# Notebook: an antibody Fv against a bacterial MoaD/ThiS family protein

The target is a small bacterial protein of the MoaD/ThiS family, whose members share a ubiquitin-like fold. The binder is an antibody Fv, one heavy and one light variable domain. The site poses a mixed chemical problem: an exposed loop offers aromatic side chains that want greasy cover, acidic groups that want positive charge or hydrogen bonds, and open backbone that wants polar partners. A binder has to meet all three needs side by side. Every structure and outcome below is computed, not measured, so experiments could disagree.

Target sequence: MNVKIYAAGFCSFEHIDEDGFMSLPEGASLNDVYRKLRVPYPLRKILFAAVNYKHVRLNTKLKDGDVVSLLSPRAGG

Starting antibody, heavy then light: VH: EVQLVQSGAEVKKPGESLKISCQAFGYTFTDYDIEWIRQMPGQGLEWIGLIIPENSIANYNENFKGQATLSADKSSSTAYLQWSSLKASDTAMYFCARFGGGFSRSPALDYWGQGTMVTVSS VL: DVVMTQTPLSLPVTPGEPASISCTSGQSVLRAGGTSLLHWYLQKPGQSPKLLIYKASNLESGVPDRFSGSGSGTDFTLKISRVEAEDVGVYFCSQAIRYPITFGQGTKLEIK

This is the structural model for those sequences.
Amino acid sequence: MNVKIYAAGFCSFEHIDEDGFMSLPEGASLNDVYRKLRVPYPLRKILFAAVNYKHVRLNTKLKDGDVVSLLSPRAGG
Amino acid sequence: EVQLVQSGAEVKKPGESLKISCQAFGYTFTDYDIEWIRQMPGQGLEWIGLIIPENSIANYNENFKGQATLSADKSSSTAYLQWSSLKASDTAMYFCARFGGGFSRSPALDYWGQGTMVTVSS
Amino acid sequence: DVVMTQTPLSLPVTPGEPASISCTSGQSVLRAGGTSLLHWYLQKPGQSPKLLIYKASNLESGVPDRFSGSGSGTDFTLKISRVEAEDVGVYFCSQAIRYPITFGQGTKLEIK
Repeated sequence: MNVKIYAAGFCSFEHIDEDGFMSLPEGASLNDVYRKLRVPYPLRKILFAAVNYKHVRLNTKLKDGDVVSLLSPRAGG
Repeated sequence: EVQLVQSGAEVKKPGESLKISCQAFGYTFTDYDIEWIRQMPGQGLEWIGLIIPENSIANYNENFKGQATLSADKSSSTAYLQWSSLKASDTAMYFCARFGGGFSRSPALDYWGQGTMVTVSS
Repeated sequence: DVVMTQTPLSLPVTPGEPASISCTSGQSVLRAGGTSLLHWYLQKPGQSPKLLIYKASNLESGVPDRFSGSGSGTDFTLKISRVEAEDVGVYFCSQAIRYPITFGQGTKLEIK
């Protein structure tokens, strides 16, 4: 499956193509995205990742065509 | 018209702290990360780290963890580099630079500040 | 860390002659889909570095077309077809595929 990634400047771009897509095995979670992006472990606990514009838990399973964003942190709301 | 303007040169003694500012003009400050690079006299470029102005998350080069602290003030469009307990070997030109934004854009340092010379004399 | 190695480190050139600078990365800087995240910066005397070429071969706005970049994966070249006096300075290659961002040692281009 392919997901669209809006990465932050601390991420590796190795697994994101020029159009912003990352290839993942079926059943992959947000945790798998963080691993492929090489997100530093301390940052994983304080990042506000969104899937389809909703903040979700790291074990959330992804579907083909999901949009993952690391660029839009929130203090509340 | 994008411009990064850094604070002026500083002369310090060993053990003192440092705070350099980098003020952004001509673009939306929270849309781009600010990266910090130093250049010791006659030498190459070293990446210190980055600050994400939107959420104040920083990522550091392991070589500078515990020494460098990066922050940003959204209201003044200003990023800061703080350096604790300076050594003579920290004598360098310190640059801020804008990271070219977004996931699919050129992840490159497209605009650089003028640099801040820091001299640490024993 | 991705080690970036430049050759030569010193490059004296007669005006009007071509120049070539090599950059080799210790690991691939190729992203998914085939683009290399390899950039070139020029630091003119007394100035800050300035982005010259991004993603191996794309000229930054305002850069003269006598500059070109080529290569993919691990081996990259910057060329100047006819060197001008304004081209003097130190050229750095850099990778942004993963952190920390790393730079080559620099190539000092000088007029003979």

Residues are numbered sequentially along each chain. In the starting model, heavy Leu50, Ile52, Ile57 and Asn59 lie around target Gly9 and Phe10, while heavy Phe99 and Pro107 and light Leu37 and Ile97 surround target Phe13. Light Arg31, Thr35 and Arg98 face the acidic residues Glu14, Asp17 and Glu18.

## 1. Heavy F99H / light R31H

Heavy Phe99, in CDR-H3, packs against target Phe13. Light Arg31, in CDR-L1, touches Phe13 and Glu18, and its side chain hydrogen-bonds to the backbone of Ile16 and Asp17. This variant makes both histidine.

The modelled interaction gets much weaker, and the starting design stays the best so far. The model offers no placement worth trusting, so the new contacts cannot be read. Histidine is smaller than either original and usually carries less positive charge than arginine, which may matter here, but the pair does not show which substitution hurts.

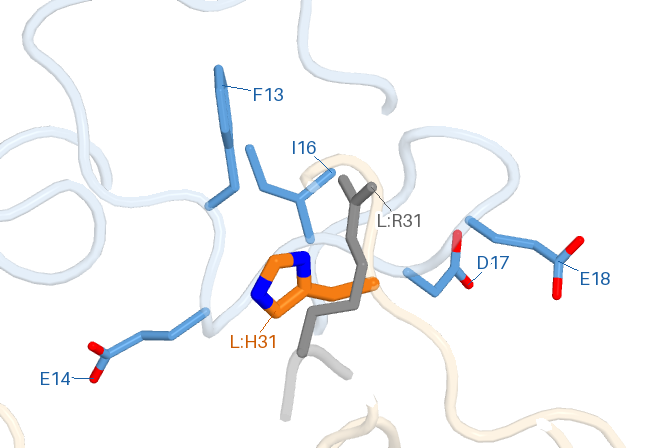
Light R31H, with the old side chain in gray, the new one in orange and target residues including Phe13, Glu14, Asp17 and Glu18 in blue. Here and below, any dashes link polar atoms that lie close in one sampled model; the discussion ignores those that don't recur across predictions.

## 2. Heavy F103M / light L37Y

Heavy Phe103, in CDR-H3, packs on target Tyr6 and Ala7. Light Leu37, in CDR-L1, packs on Phe13. The substitutions put methionine at the first position and tyrosine at the second.

Together they are predicted to be severely damaging, so the starting design is kept. Again no reliable pose emerges. Tyrosine is bulkier and more polar than leucine and may fit poorly beside Phe13, though this variant alone cannot separate it from the methionine.

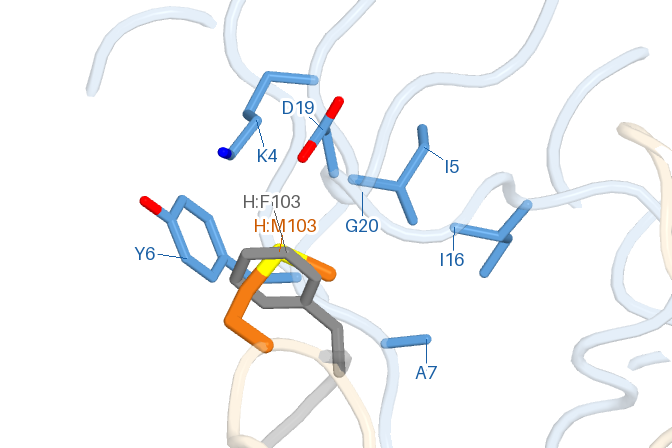
Heavy F103M, drawn near target Tyr6 and Ala7.

## 3. Heavy I52T / light I97L

Heavy Ile52, in CDR-H2, packs on target Phe10. Light Ile97, in CDR-L3, packs on Phe13 and Glu14, and its backbone hydrogen-bonds to Ser12 and Phe13. Threonine replaces the first and leucine the second.

The pair is predicted to be tolerated, with no clear change, and is not carried forward. Thr52 still touches Phe10. Leu97 keeps only its packing on Glu14, and light Arg31 loses its contact with Phe13 and its bonds to the backbone of Ile16 and Asp17. So many lost contacts would suggest a penalty; the contacts do not explain why none appears.

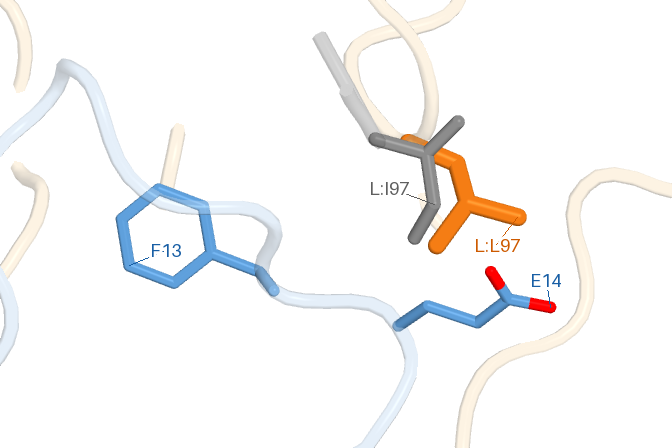
Light I97L, drawn beside target Phe13 and Glu14.

## 4. Light L37R / light I97N

Both substitutions fall on light-chain residues that pack against target Phe13: Leu37 becomes arginine and Ile97 becomes asparagine. Ile97 also brings its packing on Glu14 and its backbone bonds to Ser12 and Phe13.

Binding is predicted to be impaired by a large margin, and the starting design remains the best so far. No dependable pose is available to inspect. A plausible reason is that two polar side chains replace greasy ones around an aromatic ring, but their shares of the loss are unknown.

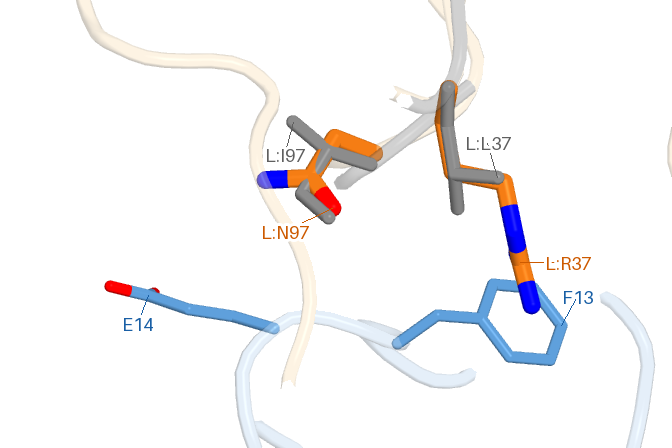
Light I97N and L37R laid onto the earlier design's pose, near target Phe13 and Glu14.

## 5. Light A32K

Light Ala32, in CDR-L1, pairs backbone to backbone with target Glu14 and packs on His15 and Asp17. Lysine adds a long, positively charged side chain there.

On its own, the substitution makes no clear difference to predicted binding, and alanine stays. Lys32 keeps all the old contacts, and adds a salt bridge with Asp17 and a side-chain hydrogen bond to the backbone of Phe21. Meanwhile light Arg31 loses its contact with Phe13 and its bonds to the backbone of Ile16 and Asp17. The gains and losses may roughly cancel.

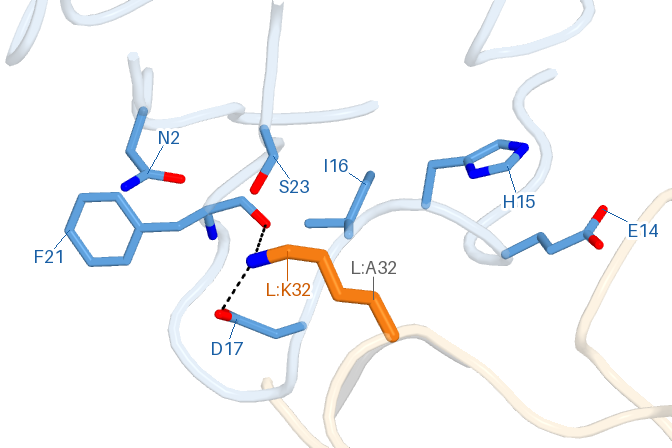
Light A32K, drawn among target residues including Glu14, Asp17, Phe21 and Ser23.

## 6. Heavy E54L

Heavy Glu54, in CDR-H2, has no steady contact with the target. Leucine replaces its charge with a greasy side chain.

The variant is predicted to bind about as well as the best design so far, which is left unchanged. Leu54 now packs on target Leu71, a sensible greasy match, while light Thr35 loses its packing on Glu18. One new contact at this edge is apparently not enough to shift the prediction.

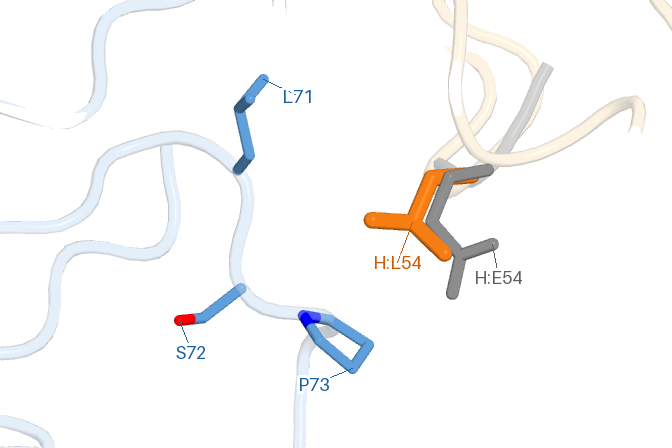
Heavy E54L, drawn near target Leu71, Ser72 and Pro73.

## 7. Heavy F103M

Here the methionine from the second variant is tried alone, in place of the heavy Phe103 that packs on target Tyr6 and Ala7.

Predicted binding holds level, and phenylalanine is retained. Met103 still packs on Tyr6 but no longer on Ala7. A flexible, greasy side chain seems an adequate substitute for the ring. This also casts suspicion on L37Y, or on the combination, for the large loss seen earlier.

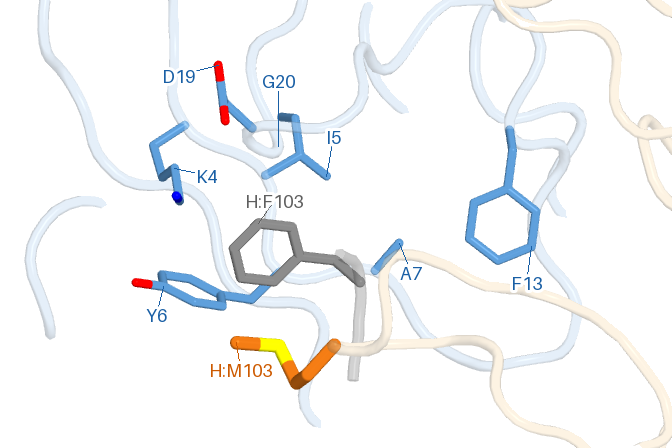
Heavy F103M as a single substitution, drawn near target Tyr6 and Ala7.

## 8. Heavy N59T / light L37P

Heavy Asn59, in CDR-H2, packs on target Phe10, and light Leu37 packs on Phe13. They become threonine and proline.

The modelled interaction gets much weaker, so neither substitution is adopted. There is no trustworthy pose from which to read contacts. Proline is smaller than leucine and restricts the backbone, which may disturb CDR-L1, but N59T has not been tested separately.

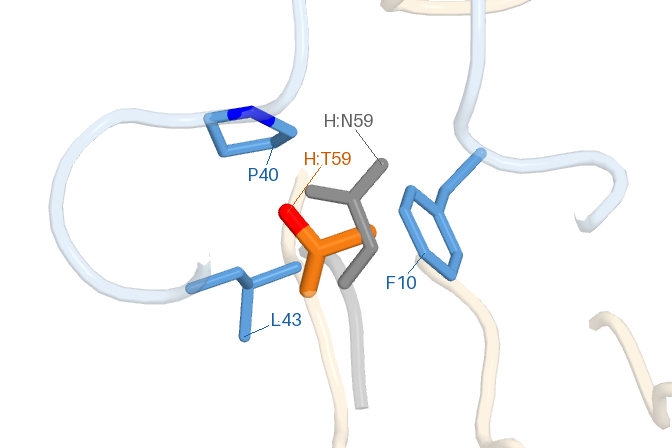
Heavy N59T, drawn near target Phe10, Pro40 and Leu43.

## 9. Heavy L50N / heavy N55Y

Two CDR-H2 residues change. Leu50, which packs on target Gly9, becomes asparagine; Asn55, which packs on Pro73, becomes tyrosine.

This variant is predicted to impair binding, and the starting design stands. Tyr55 gains packing on Leu47 and Leu71 and a side-chain hydrogen bond to the backbone of Leu71. Asn50, however, makes only marginal contact with Phe10. Heavy Asn59 loses Phe10, and light Arg31 loses Phe13 and the backbone of Ile16. Replacing greasy Leu50 with a polar side chain may cost more than the tyrosine returns, though the pair leaves that unproven.

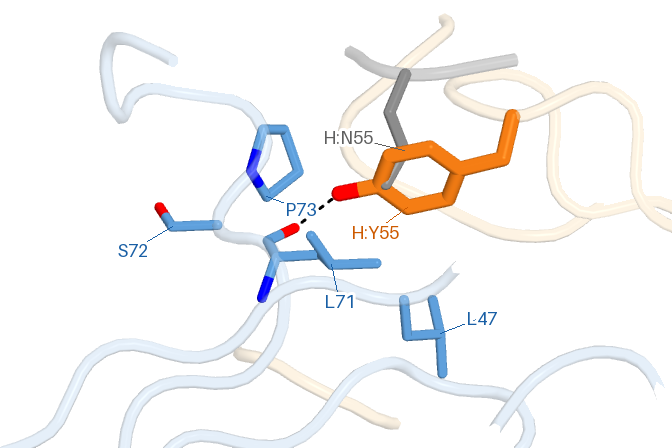
Heavy N55Y, drawn near target Leu47, Leu71 and Pro73.

## 10. Heavy F103W

Heavy Phe103, packed on target Tyr6 and Ala7, is now enlarged to tryptophan.

The substitution is predicted to be neutral, and phenylalanine stays. Trp103 keeps Tyr6, gives up Ala7 and reaches Leu71. The bigger aromatic surface appears to exchange one contact for another.

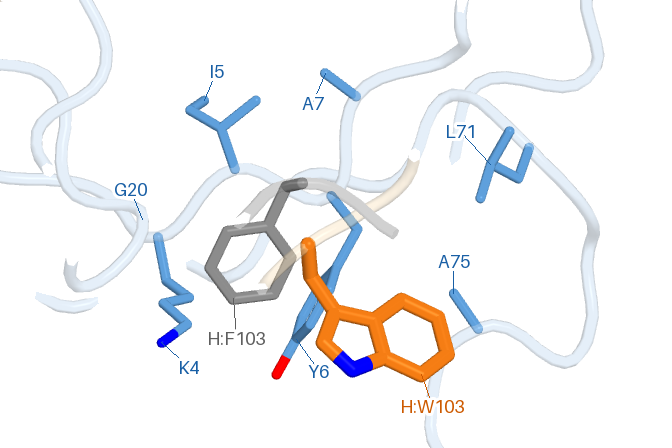
Heavy F103W, drawn near target Tyr6, Ala7 and Leu71.

## 11. Heavy G102R / light A32K

Heavy Gly102, in CDR-H3, makes only marginal contact with target Ala7 and Phe13. Light Ala32 pairs with the backbone of Glu14 and packs on His15 and Asp17. Arginine and lysine replace them.

The modelled interaction gets stronger, and both substitutions are carried forward into a new best design. Lys32 retains the alanine's contacts and adds a salt bridge with Asp17, a side-chain hydrogen bond to the backbone of Phe21 and a hydrogen bond to Ser23. Arg102 has only marginal contact with Ala7. The lysine's charge suits this acidic patch, but A32K alone made no clear difference, so the gain belongs to the pair.

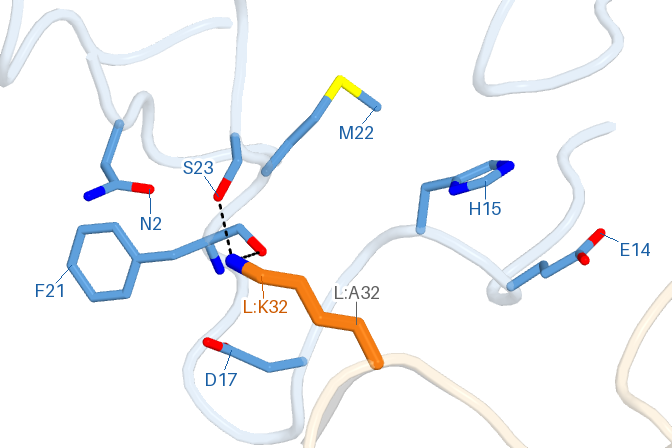
Light A32K alongside heavy G102R, drawn among target residues including Glu14, Asp17, Phe21 and Ser23.

## 12. Heavy N55F

In the new best design, heavy Asn55 makes only marginal contact with target Leu71. Phenylalanine gives it a large greasy ring.

Predicted binding shows no clear change, and asparagine remains. Phe55 packs on Phe48 and Leu71. Elsewhere, light Arg31 gains packing on Glu14 and a salt bridge with Glu18, but loses Phe13 and its bonds to the backbone of Ile16 and Asp17. The rearrangement may leave little net benefit.

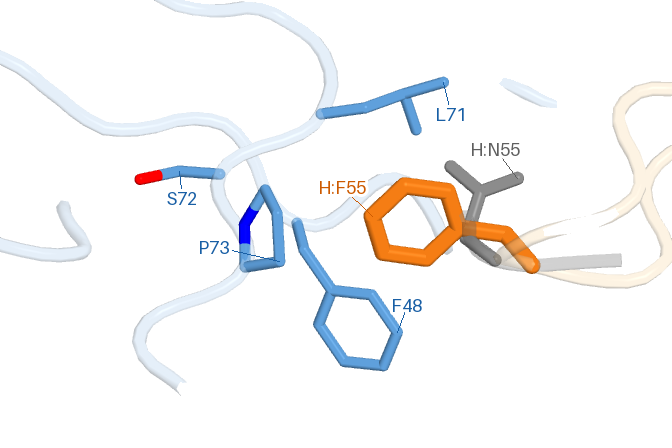
Heavy N55F, drawn near target Phe48 and Leu71.

## 13. Light K32I

This variant replaces light Lys32 with isoleucine. The lysine forms the salt bridge with target Asp17 and hydrogen bonds to Ser23 and the backbone of Phe21, besides its backbone pairing with Glu14 and its packing on His15 and Asp17.

The substitution is predicted to be damaging, so lysine stays. Ile32 keeps the backbone pairing and the packing, and even adds Ile16, but the salt bridge and both side-chain hydrogen bonds disappear. Light Arg31 also loses its bonds to the backbone of Ile16 and Asp17. A greasy side chain probably cannot repay the lost charge and polarity here.

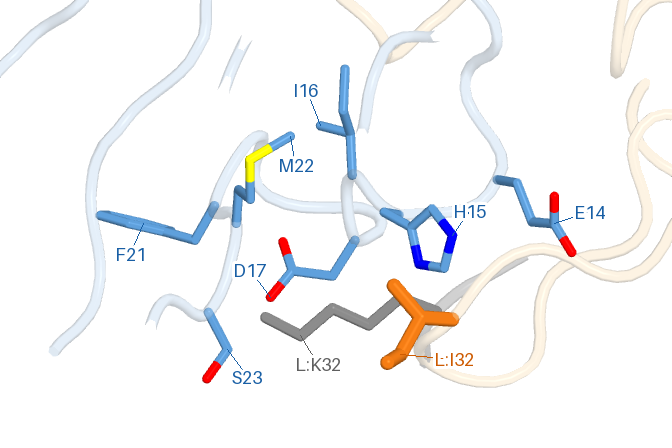
Light K32I, drawn among target residues including Glu14, Asp17, Phe21 and Ser23.

## 14. Heavy R105Q / heavy A108Y

Neither heavy Arg105 nor heavy Ala108, both in CDR-H3, has a steady target contact. They become glutamine and tyrosine.

Together they are predicted to be advantageous, and both enter the best design so far. Gln105 packs on target Glu18, and light Arg31 gains packing on Glu14. Tyr108 still makes no steady contact with the target. These modest additions explain the improvement only in part, and neither substitution can claim it.

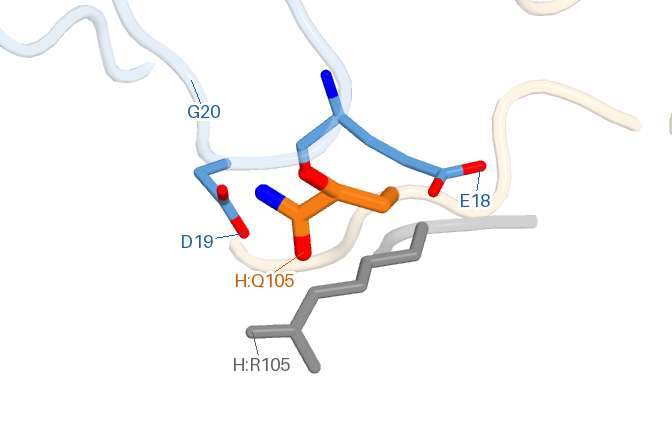
Heavy R105Q, drawn near target Glu18, Asp19 and Gly20.

## 15. Heavy I52L

Heavy Ile52 packs on target Phe10. Leucine keeps the same size and greasiness but changes the branching.

This single substitution is predicted to improve binding, and it is carried forward. Leu52 holds Phe10 and also packs on Leu71. The improvement comes despite losses elsewhere: heavy Ile57 and Asn59 leave Phe10, and light Arg98 leaves Ser12. Reaching a second greasy residue is the likeliest benefit.

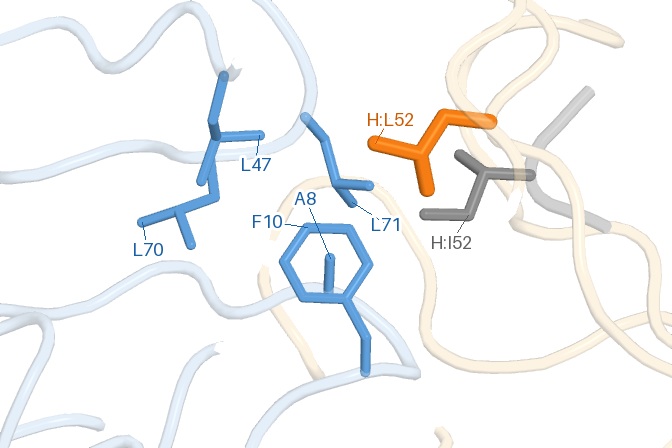
Heavy I52L, drawn near target Phe10, Leu47 and Leu71.

## 16. Heavy R102G / light A96G

Heavy Arg102 makes marginal contact with target Tyr6, Leu71 and Gly77, and light Ala96, in CDR-L3, makes marginal contact with Phe13. Both become glycine.

The pair is predicted to be tolerated, without improving on the best design so far, which keeps Arg102 and Ala96. Gly102 pairs backbone to backbone with Ala7, while Gly96 still only grazes Phe13. Heavy Phe103 gains Leu71, Arg74 and Ala75, but light Leu37 loses Phe13. These shifts may offset the lost arginine.

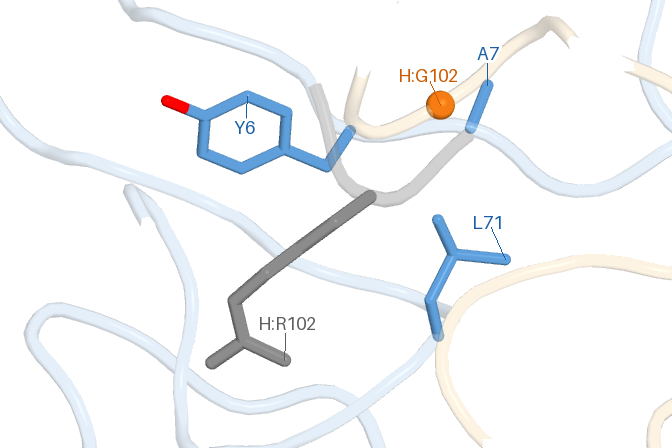
Heavy R102G, with the old binder laid onto the new pose, near target Tyr6, Ala7 and Leu71.

## 17. Heavy G100L

Heavy Gly100, in CDR-H3, has no steady target contact. Leucine adds a greasy side chain.

Predicted binding is essentially unchanged, and glycine is kept. Leu100 makes no steady contact either. Around it, heavy Gln105 gains a side-chain hydrogen bond to the backbone of target Ile5 and packing on Gly20, while light Arg31 gains a bond to the backbone of Ile16 and loses Glu14. A greasy side chain that meets no partner offers no obvious gain.

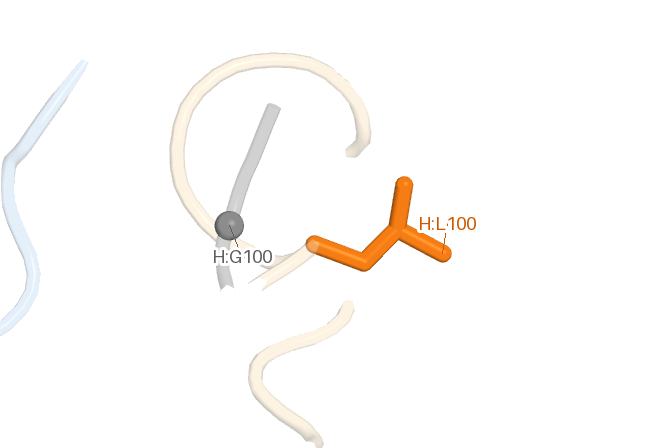
Heavy G100L, with no target residue close enough to be drawn.

## The resulting design

The overall best design carries heavy I52L, G102R, R105Q and A108Y, with light A32K. Its predicted binding is far stronger than the starting design's, and the modelled interface is held with moderate confidence.

Final antibody, heavy then light: VH: EVQLVQSGAEVKKPGESLKISCQAFGYTFTDYDIEWIRQMPGQGLEWIGLILPENSIANYNENFKGQATLSADKSSSTAYLQWSSLKASDTAMYFCARFGGRFSQSPYLDYWGQGTMVTVSS VL: DVVMTQTPLSLPVTPGEPASISCTSGQSVLRKGGTSLLHWYLQKPGQSPKLLIYKASNLESGVPDRFSGSGSGTDFTLKISRVEAEDVGVYFCSQAIRYPITFGQGTKLEIK

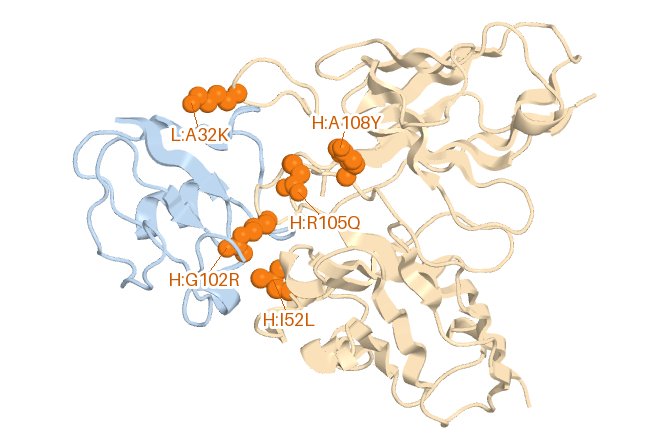
The whole final complex, with the target in pale blue, the binder in pale orange and the side chains that differ from the start as orange spheres.

## What this target wants from a binder

The predictions favor greasy cover over target Phe10 and Phe13. At heavy 52, leucine is the best side chain tried, reaching both Phe10 and Leu71; threonine is tolerated, at least alongside I97L. Heavy Leu50 is worth keeping, since asparagine there accompanies a loss, though only together with N55Y. Light Leu37 deserves the most caution: tyrosine, arginine and proline all coincide with large losses, each with a partner substitution. Heavy Phe99 and light Ile97 also look worth protecting from polar replacements, on paired evidence alone.

The acidic patch favors a positive charge at light 32. Lysine can meet Asp17 and also hydrogen-bond nearby, and isoleucine is worse in its place, although lysine added alone to the start gives no clear gain. Light Arg98, which forms a salt bridge with Glu14 while lying near the like-charged Arg38, is untested, as is heavy Asp33, which hydrogen-bonds to the backbone of Gly9.

Heavy 103 is more forgiving: phenylalanine, methionine and tryptophan all appear to serve against Tyr6. At the edge, larger greasy groups at heavy 54 and 55 gain contacts without a predicted benefit. The main things to avoid are polar groups facing the target's aromatic rings, loss of the lysine's charge beside Asp17, and the assumption that every added contact strengthens binding.